Designing a minibinder against a Rieske domain protein

The target is a Rieske domain-containing protein from Flavobacteriia. Its site consists almost entirely of loops, with a small contribution from one strand.

Target sequence: MRKAFIISVLFIALSCASDDDARNNPFLVNLAFQVELNTNLPQYGALNFPGNFVVVNSGGLRGFVIYHPGNSQYFAYELSDPNHSPNECSKMTVSGITASCPCTDDNNEYSIFNGQPTQGGGQYGLKAYRVERSGNIIRVFN

The starting binder, a helical protein of 75 residues: QSFFEKIRRLIRFLRQNPNPTEDEFEQVIELMRIRYDEEMEEAEERGDEEYYEEVERFFRKKMRKLLRLLRKVLQ

Predicted structure:
Amino acid sequence: MRKAFIISVLFIALSCASDDDARNNPFLVNLAFQVELNTNLPQYGALNFPGNFVVVNSGGLRGFVIYHPGNSQYFAYELSDPNHSPNECSKMTVSGITASCPCTDDNNEYSIFNGQPTQGGGQYGLKAYRVERSGNIIRVFN
Amino acid sequence: QSFFEKIRRLIRFLRQNPNPTEDEFEQVIELMRIRYDEEMEEAEERGDEEYYEEVERFFRKKMRKLLRLLRKVLQ
């Protein structure tokens, strides 16, 4: 019984380690970073309540949005448009559950709920970052 | 994460990559330029001339370093 549990845990860990396609994007370099968000601070307190997001302007390439849909889940996405190489117009803005690229040569929009394109002709979804919560600290990293 | 740390991380990405492509160099240069322009605008809005000059000197130094790294890779 305990041996079967250990084997199951090992398989889960190996699967997570091989999820390179979700984080590999030909337009965006894969930059290592770590940011800690203390949810006791006013700027991050909204993340304790379902349906809220916070834009964080540090970490990643152009910052990230972190979204709390509920059920102790957190999704973090890069704000550089995944269907552009970074340029002066390609940092996305977030309104509601939509991230939008302000570049005038496309109409790219994405859901921050699942990272998928909702408008525009881009092939790639949002570049996702890892999120882990321990007590009052949410850690976002790549 | 300070402006200086953000720039250092971008350069580290290139230094730790055994075979950086021209695309990767271009992307890092563009990201560095974007962050520099943003930081200089903020320093200007605050009227913080000492910080403005510090950021400018740091950026020039790091850009020279990056160009020397690029020259070594192309040789």

On the target, the site takes in a largely hydrophobic stretch from Phe27 to Phe33, a loop carrying Ser58, Gly60, Leu61 and Arg62, and another carrying Pro86, Asn87, Glu88 and Lys91. The binder faces it with its first and second helices. All structures and binding effects described here are computed, and none is measured in a laboratory. Each design mutates the binder and is compared with the running best, which at first is the starting sequence.

Problem. What happens when L31V shortens a hydrophobic side chain in the binder's second helix?

Solution. Predicted affinity is about the same, so the running best stays. The binder's Leu31 rests against the target's Leu61 and Pro86, whereas valine reaches only Pro86. The binder's Ile34 meanwhile picks up the target's Glu88, which may offset the loss.

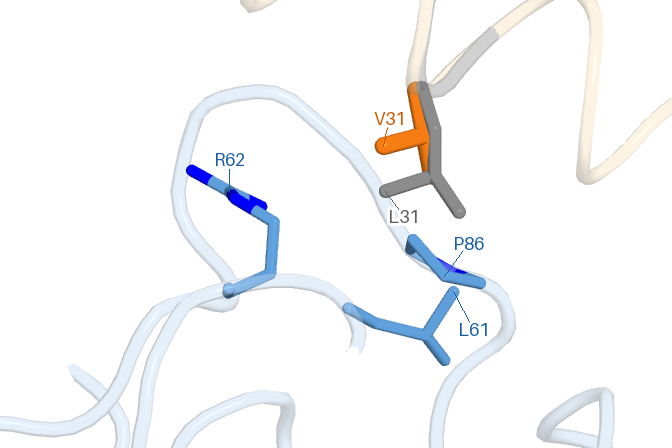
L31V near the target's Leu61, Arg62 and Pro86, with the old binder laid onto the new pose, the old side chain gray, the new one orange and target residues blue. Each close-up shows one of several predicted models, with close polar atoms joined by dashes; some don't hold up in repeat predictions, and the text doesn't count them.

Problem. R9Y puts an aromatic ring on the first helix. How does the design fare?

Solution. It is predicted to weaken binding greatly and is dropped. The binder's Arg9 only grazes the target's Leu31, Ala32 and Phe33, yet with tyrosine the binder cannot be placed reliably. Such light contacts do not explain the result, though a rigid ring may be harder to accommodate than a flexible chain.

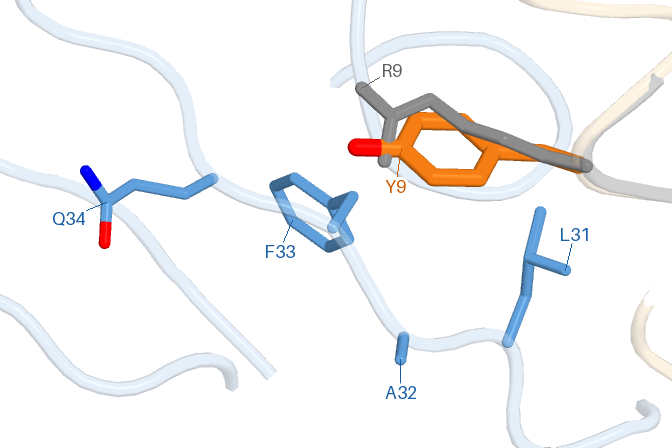
R9Y, laid onto the earlier design's pose, beside the target's Leu31, Ala32 and Phe33.

Problem. What does a positive charge do in the second helix, as in Q27K?

Solution. Predicted affinity is far lower, and glutamine stays. The binder's Gln27 hydrogen-bonds to the backbone of the target's Phe27 and Val29 while nestling against Leu28, Val29 and Pro86. The lysine design has no dependable pose, plausibly because a charge is costly to bury among these hydrophobic residues.

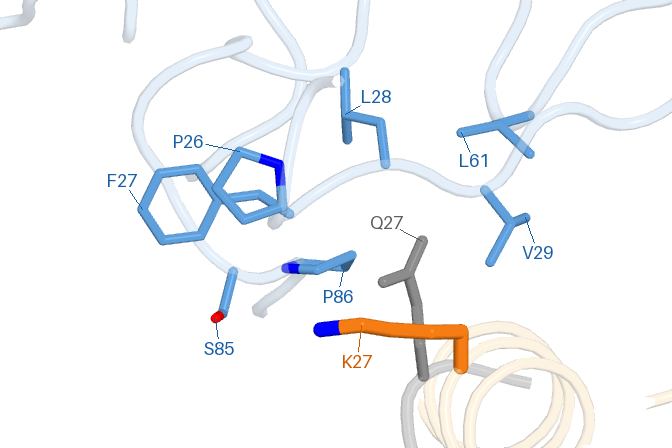
Q27K with the target's Phe27, Leu28, Val29 and Pro86.

Problem. R35I trades a long, charged side chain in the second helix for a branched hydrophobic one. Does it matter?

Solution. Little change in binding is predicted, and the mutation is not kept. The binder's Arg35 hydrogen-bonds to the backbone of the target's Gly60 and Leu61, while isoleucine makes no lasting contact, and the binder's Ile34 loses the target's Arg62. Compensation may come from the first helix, where Arg9 now bonds to the backbone of the target's Gly60 and Phe13 meets the target's Asn30.

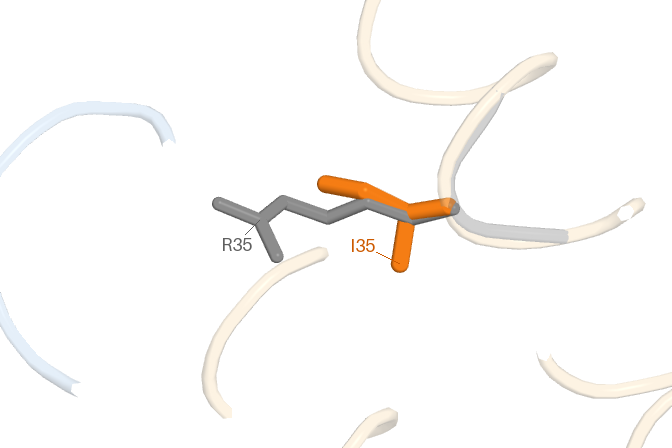
R35I, with the old binder laid onto the new pose and no target residue near enough to draw.

Problem. How does Q27L, which replaces an amide with a hydrocarbon of similar size, affect the binder?

Solution. It is expected to leave affinity about where it is, so the running best stands. Leucine gives up glutamine's backbone hydrogen bonds but lies against the target's Phe27, Leu28, Val29 and Pro86, and hydrophobic contact seems a fair substitute. Near the target's Glu88, the binder loses both a salt bridge from Arg33 and an unfavorable approach by Glu30, changes that may cancel.

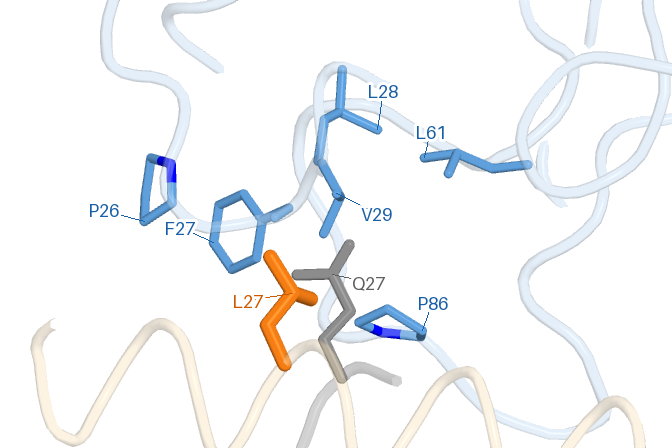
Q27L among the target's Phe27, Leu28, Val29 and Pro86.

Problem. L10H brings a polar ring into the first helix. What follows?

Solution. The mutation is predicted to diminish binding sharply and is discarded. The binder's Leu10 leans on the target's Leu31, a pairing that shields both from water. With histidine, no trustworthy placement of the binder emerges, which suggests that this spot needs a nonpolar partner.

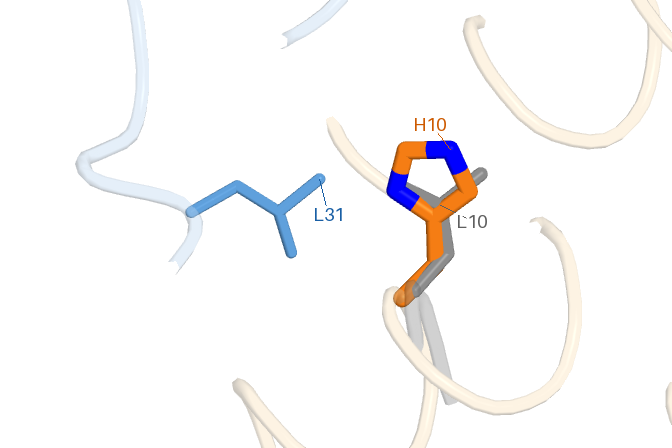
L10H opposite the target's Leu31.

Problem. And what if histidine goes one turn earlier, as K6H?

Solution. This design is predicted to boost binding greatly and becomes the running best. The binder's Lys6 touches the target's Ser58, whereas His6 lies against the target's Leu61 and hydrogen-bonds to its backbone. The binder also repositions, so that its Gln1, Arg9 and Phe13 gain the target's Ser58, Phe33 and Asn30, respectively. Its Glu30 is no longer close to the like-charged Glu88 of the target, although its Arg35 loses the bond to the target's Leu61. A compact ring able to hydrogen-bond seems to suit this loop, and the new seating may share in the gain.

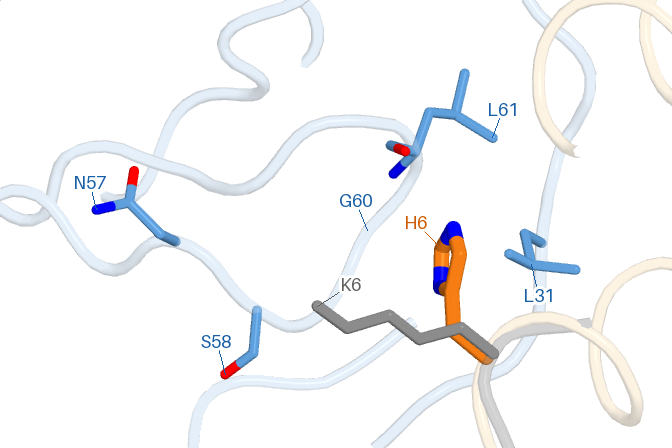
K6H with the target's Ser58, Gly60 and Leu61.

Problem. With His6 carried forward, what does Q27Y do in the second helix?

Solution. A large drop in affinity is predicted, and glutamine remains. Tyrosine contacts the target's Phe27, Leu28, Val29 and Pro86 and keeps the backbone bond to Phe27, but loses the one to Val29. The binder's His6 and Glu24 also stop resting on the target's Leu61 and Val29, respectively. Since leucine is tolerated without any such bond, the likelier problem is bulk.

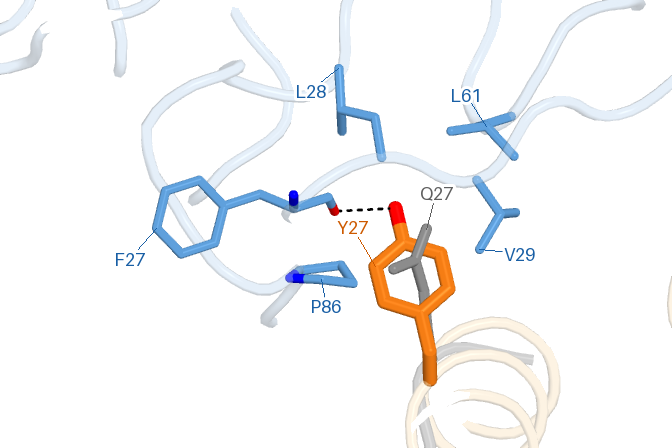
Q27Y against the target's Phe27, Leu28, Val29 and Pro86.

Problem. R9S cuts a first-helix arginine down to a small polar side chain. What is the effect?

Solution. Predicted affinity hardly moves, and the running best is unchanged. The binder's Arg9 now lies against the target's Leu31 and Phe33, while serine only brushes Leu31. The binder's Gln1 swaps contact with the target's Ser58 for a bond to the Gly59 backbone, and His6 loses its packing against the target's Leu61. The arginine's contacts appear dispensable.

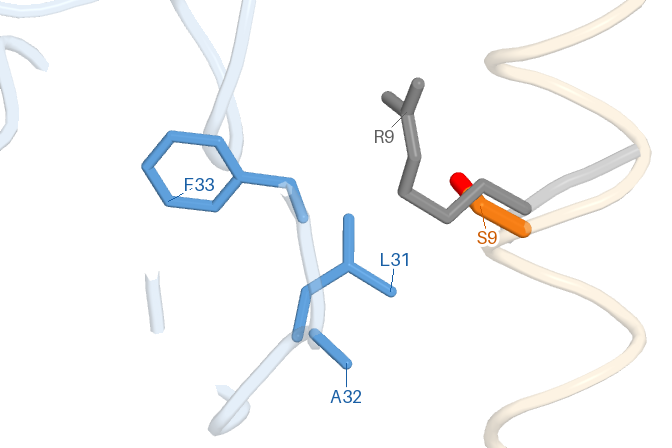
R9S beside the target's Leu31, Ala32 and Phe33.

Problem. What comes of E38Y, which replaces an acid in the second helix with an aromatic residue?

Solution. It is expected to reduce affinity severely and is set aside. The binder's Glu38 forms a salt bridge with the target's Arg62, but tyrosine finds no stable partner. The binder's Glu30 also returns to the vicinity of the target's Glu88. Losing an attraction while gaining a repulsion is a likely explanation.

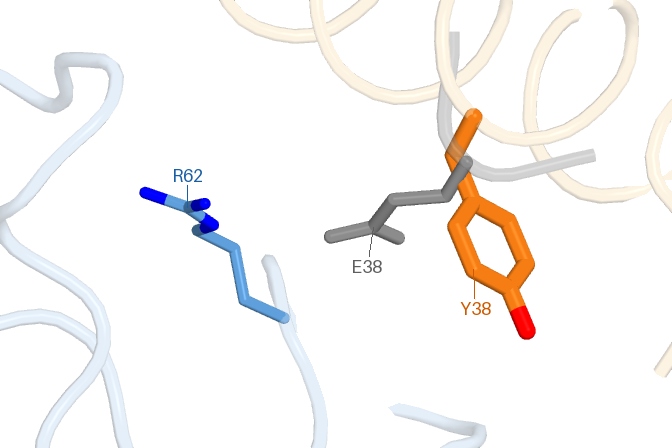
E38Y and the target's Arg62.

Problem. E24W also exchanges a second-helix acid for an aromatic residue. How does it compare with the running best?

Solution. Binding is predicted to be much the same, so Glu24 is retained. Glutamate and tryptophan both touch the target's Val29, and the larger ring finds no further partner. This position seems to be indifferent to the exchange, perhaps because it has no salt bridge to lose.

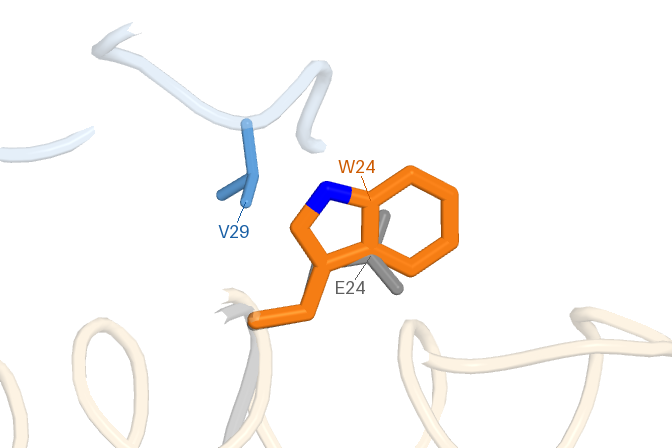
E24W next to the target's Val29.

Problem. What does a negative charge do in the first helix, as in L10E?

Solution. It is predicted to weaken binding and is not adopted. Glutamate scarcely reaches the target's Leu31, which leucine covers, and the binder settles differently. Its Gln1, His6 and Arg9 lose their packing against the target's Ser58, Leu61 and Leu31, respectively. New backbone bonds, from His6 to the target's Gly59 and from Gln27 to the target's Pro26, apparently do not compensate. As with histidine, a polar side chain seems a poor replacement here.

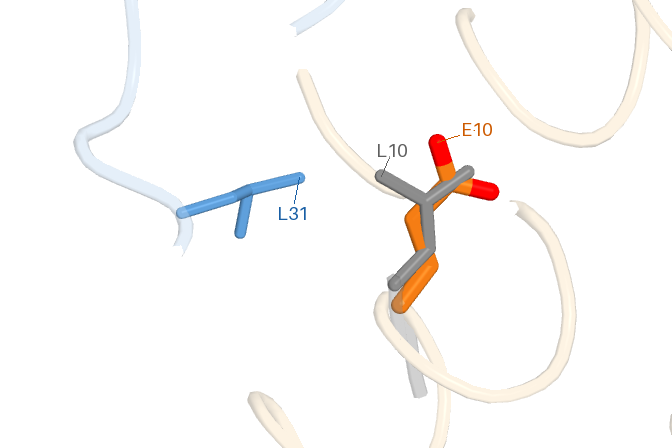
L10E facing the target's Leu31.

Problem. R9D reverses the charge of the neighboring binder residue. What is the result?

Solution. No appreciable change in affinity is expected, and Arg9 stays. Aspartate keeps contact with the target's Leu31 but not Phe33. The binder's Gln1 and His6 trade their packing for hydrogen bonds, to the target's Ser58 and the Gly60 backbone, respectively. Together with serine, this suggests that position 9 does not need a positive charge.

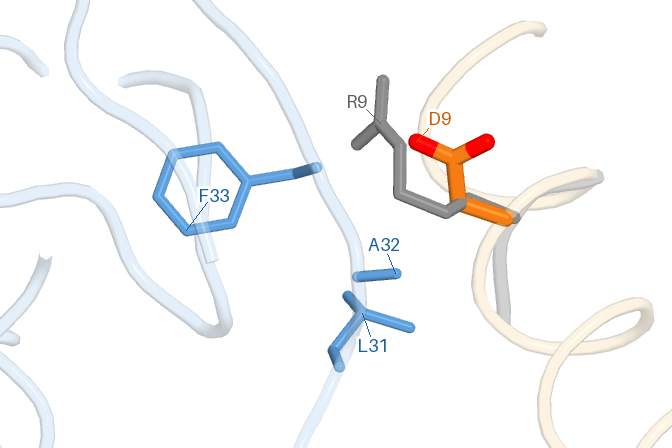
R9D near the target's Leu31, Ala32 and Phe33.

Problem. I34N makes a second-helix position polar. How does binding respond?

Solution. Predicted affinity is lower, so the mutation is dropped. The binder's Ile34 sits against the target's Arg62 and Asn87, and asparagine keeps the Arg62 contact while bonding to the Asn87 backbone. Elsewhere the binder's Glu30 gains the target's Asn87 and its Arg9 loses the target's Phe33. The new hydrogen bond apparently does not repay the loss of nonpolar surface.

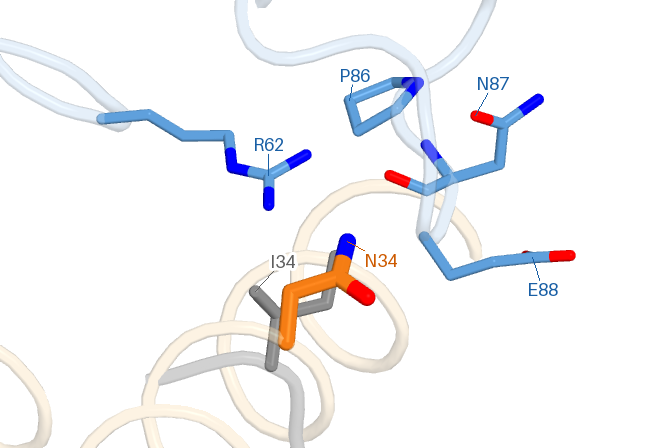
I34N with the target's Arg62, Pro86, Asn87 and Glu88.

Problem. What about I34L, which only moves a branch in the side chain?

Solution. It is predicted to strengthen binding, and this design becomes the running best. Leucine retains the target's Arg62 and Asn87 and adds Pro86 and Glu88, although the binder's Glu24 loses the target's Val29. Branching farther from the backbone probably lets it fit between the loops, against the proline ring and the carbon portions of the polar residues. Leucine also generally favors a helix more than isoleucine does.

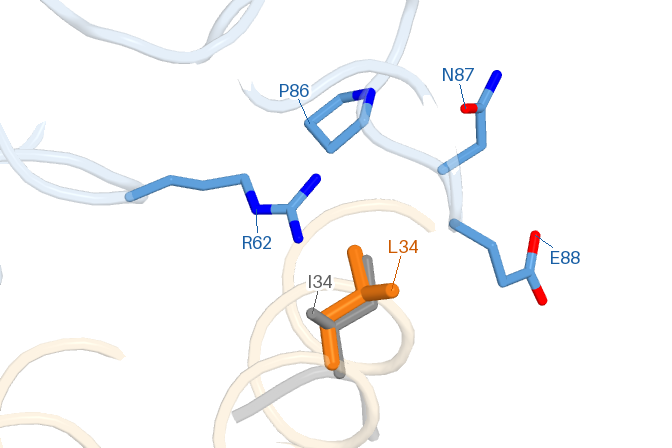
I34L amid the target's Arg62, Pro86, Asn87 and Glu88.

Problem. The running best now carries K6H/I34L. What does L34Q do to it?

Solution. The mutation is expected to reduce affinity, and leucine stays. Glutamine touches the target's Arg62 and Glu88 but loses Pro86 and Asn87, the latter now met by the binder's Glu30. As with asparagine, an amide seems to fill this space less well than a hydrocarbon.

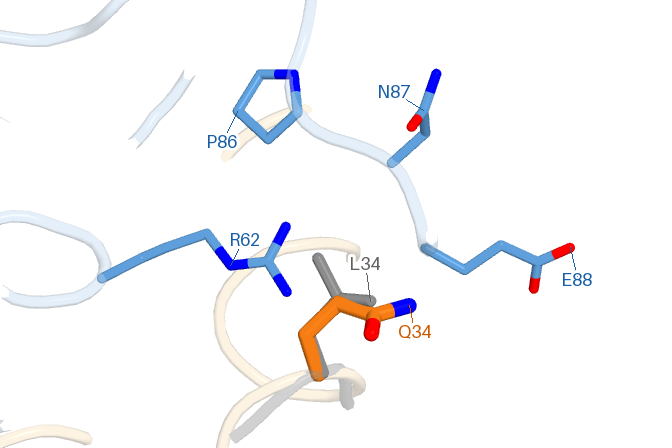
L34Q with the target's Arg62, Pro86, Asn87 and Glu88.

Problem. How does a larger side chain, L34Y, fare in the same place?

Solution. It is predicted to diminish binding and is not carried forward. Tyrosine contacts the target's Arg62, Asn87 and Glu88 and hydrogen-bonds to the Glu88 backbone, but misses Pro86. Of the residues tried at this position, only leucine reaches that proline, which suggests that shape counts for more here than an added hydrogen bond.

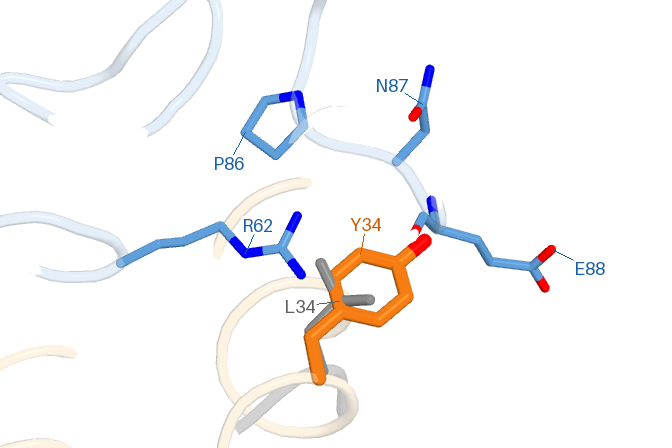
L34Y with the target's Arg62, Pro86, Asn87 and Glu88.

Problem. What happens when R9P places proline in the first helix?

Solution. Predicted affinity is much lower, and the running best holds. Proline keeps the target's Leu31 and loses Phe33, much as the tolerated aspartate does. However, the binder's His6 loses both its packing and its hydrogen bond to the target's Leu61. New contacts from the binder's Glu24 to the target's Val29 and from Arg35 to the target's Asn57 backbone do not rescue it. Proline lacks the backbone hydrogen that a helix needs, so it may distort the turn that presents His6.

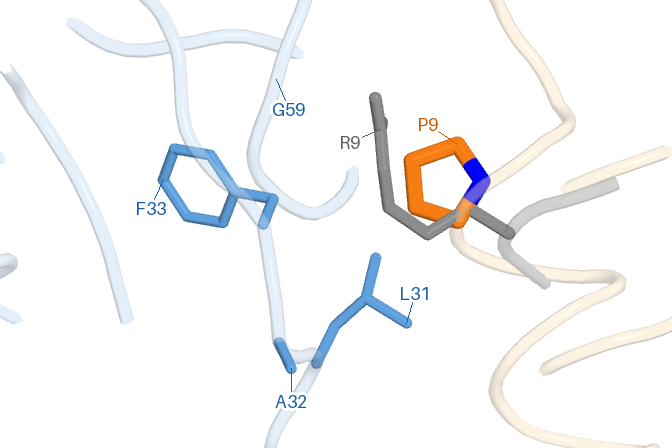
R9P near the target's Leu31, Ala32, Phe33 and Gly59.

The overall best design is K6H/I34L, with a confidently modelled interface and a predicted affinity far higher than that of the starting binder.

Its sequence: QSFFEHIRRLIRFLRQNPNPTEDEFEQVIELMRLRYDEEMEEAEERGDEEYYEEVERFFRKKMRKLLRLLRKVLQ

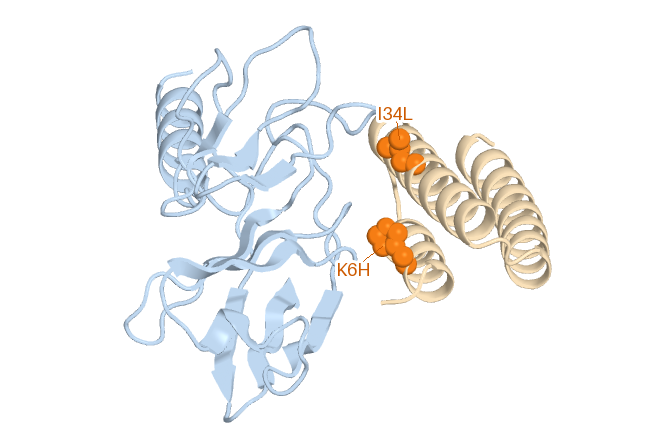
The whole final complex, with the target pale blue, the binder pale orange and the side chains that differ from the start shown as orange spheres.

What does this target want from a binder? On the first helix, the predictions favor histidine at position 6, bonded to the backbone of the target's Leu61, and a hydrophobic leucine at position 10 against the target's Leu31. The binder's Phe13 lies along the same stretch of target, though its contribution is untested. On the second helix, they favor a medium-sized, uncharged glutamine or leucine at position 27 beside the target's Phe27 to Val29, leucine at position 34 between the target's Arg62 and Pro86 to Glu88, and glutamate at position 38 to pair with that arginine.

Binder positions 24, 31 and 35 accept the substitutions tried, and position 9 accepts small polar or acidic residues. The predictions argue against tyrosine or proline at 9, polar residues at 10, lysine or tyrosine at 27, amides or tyrosine at 34, and giving up the salt bridge at 38.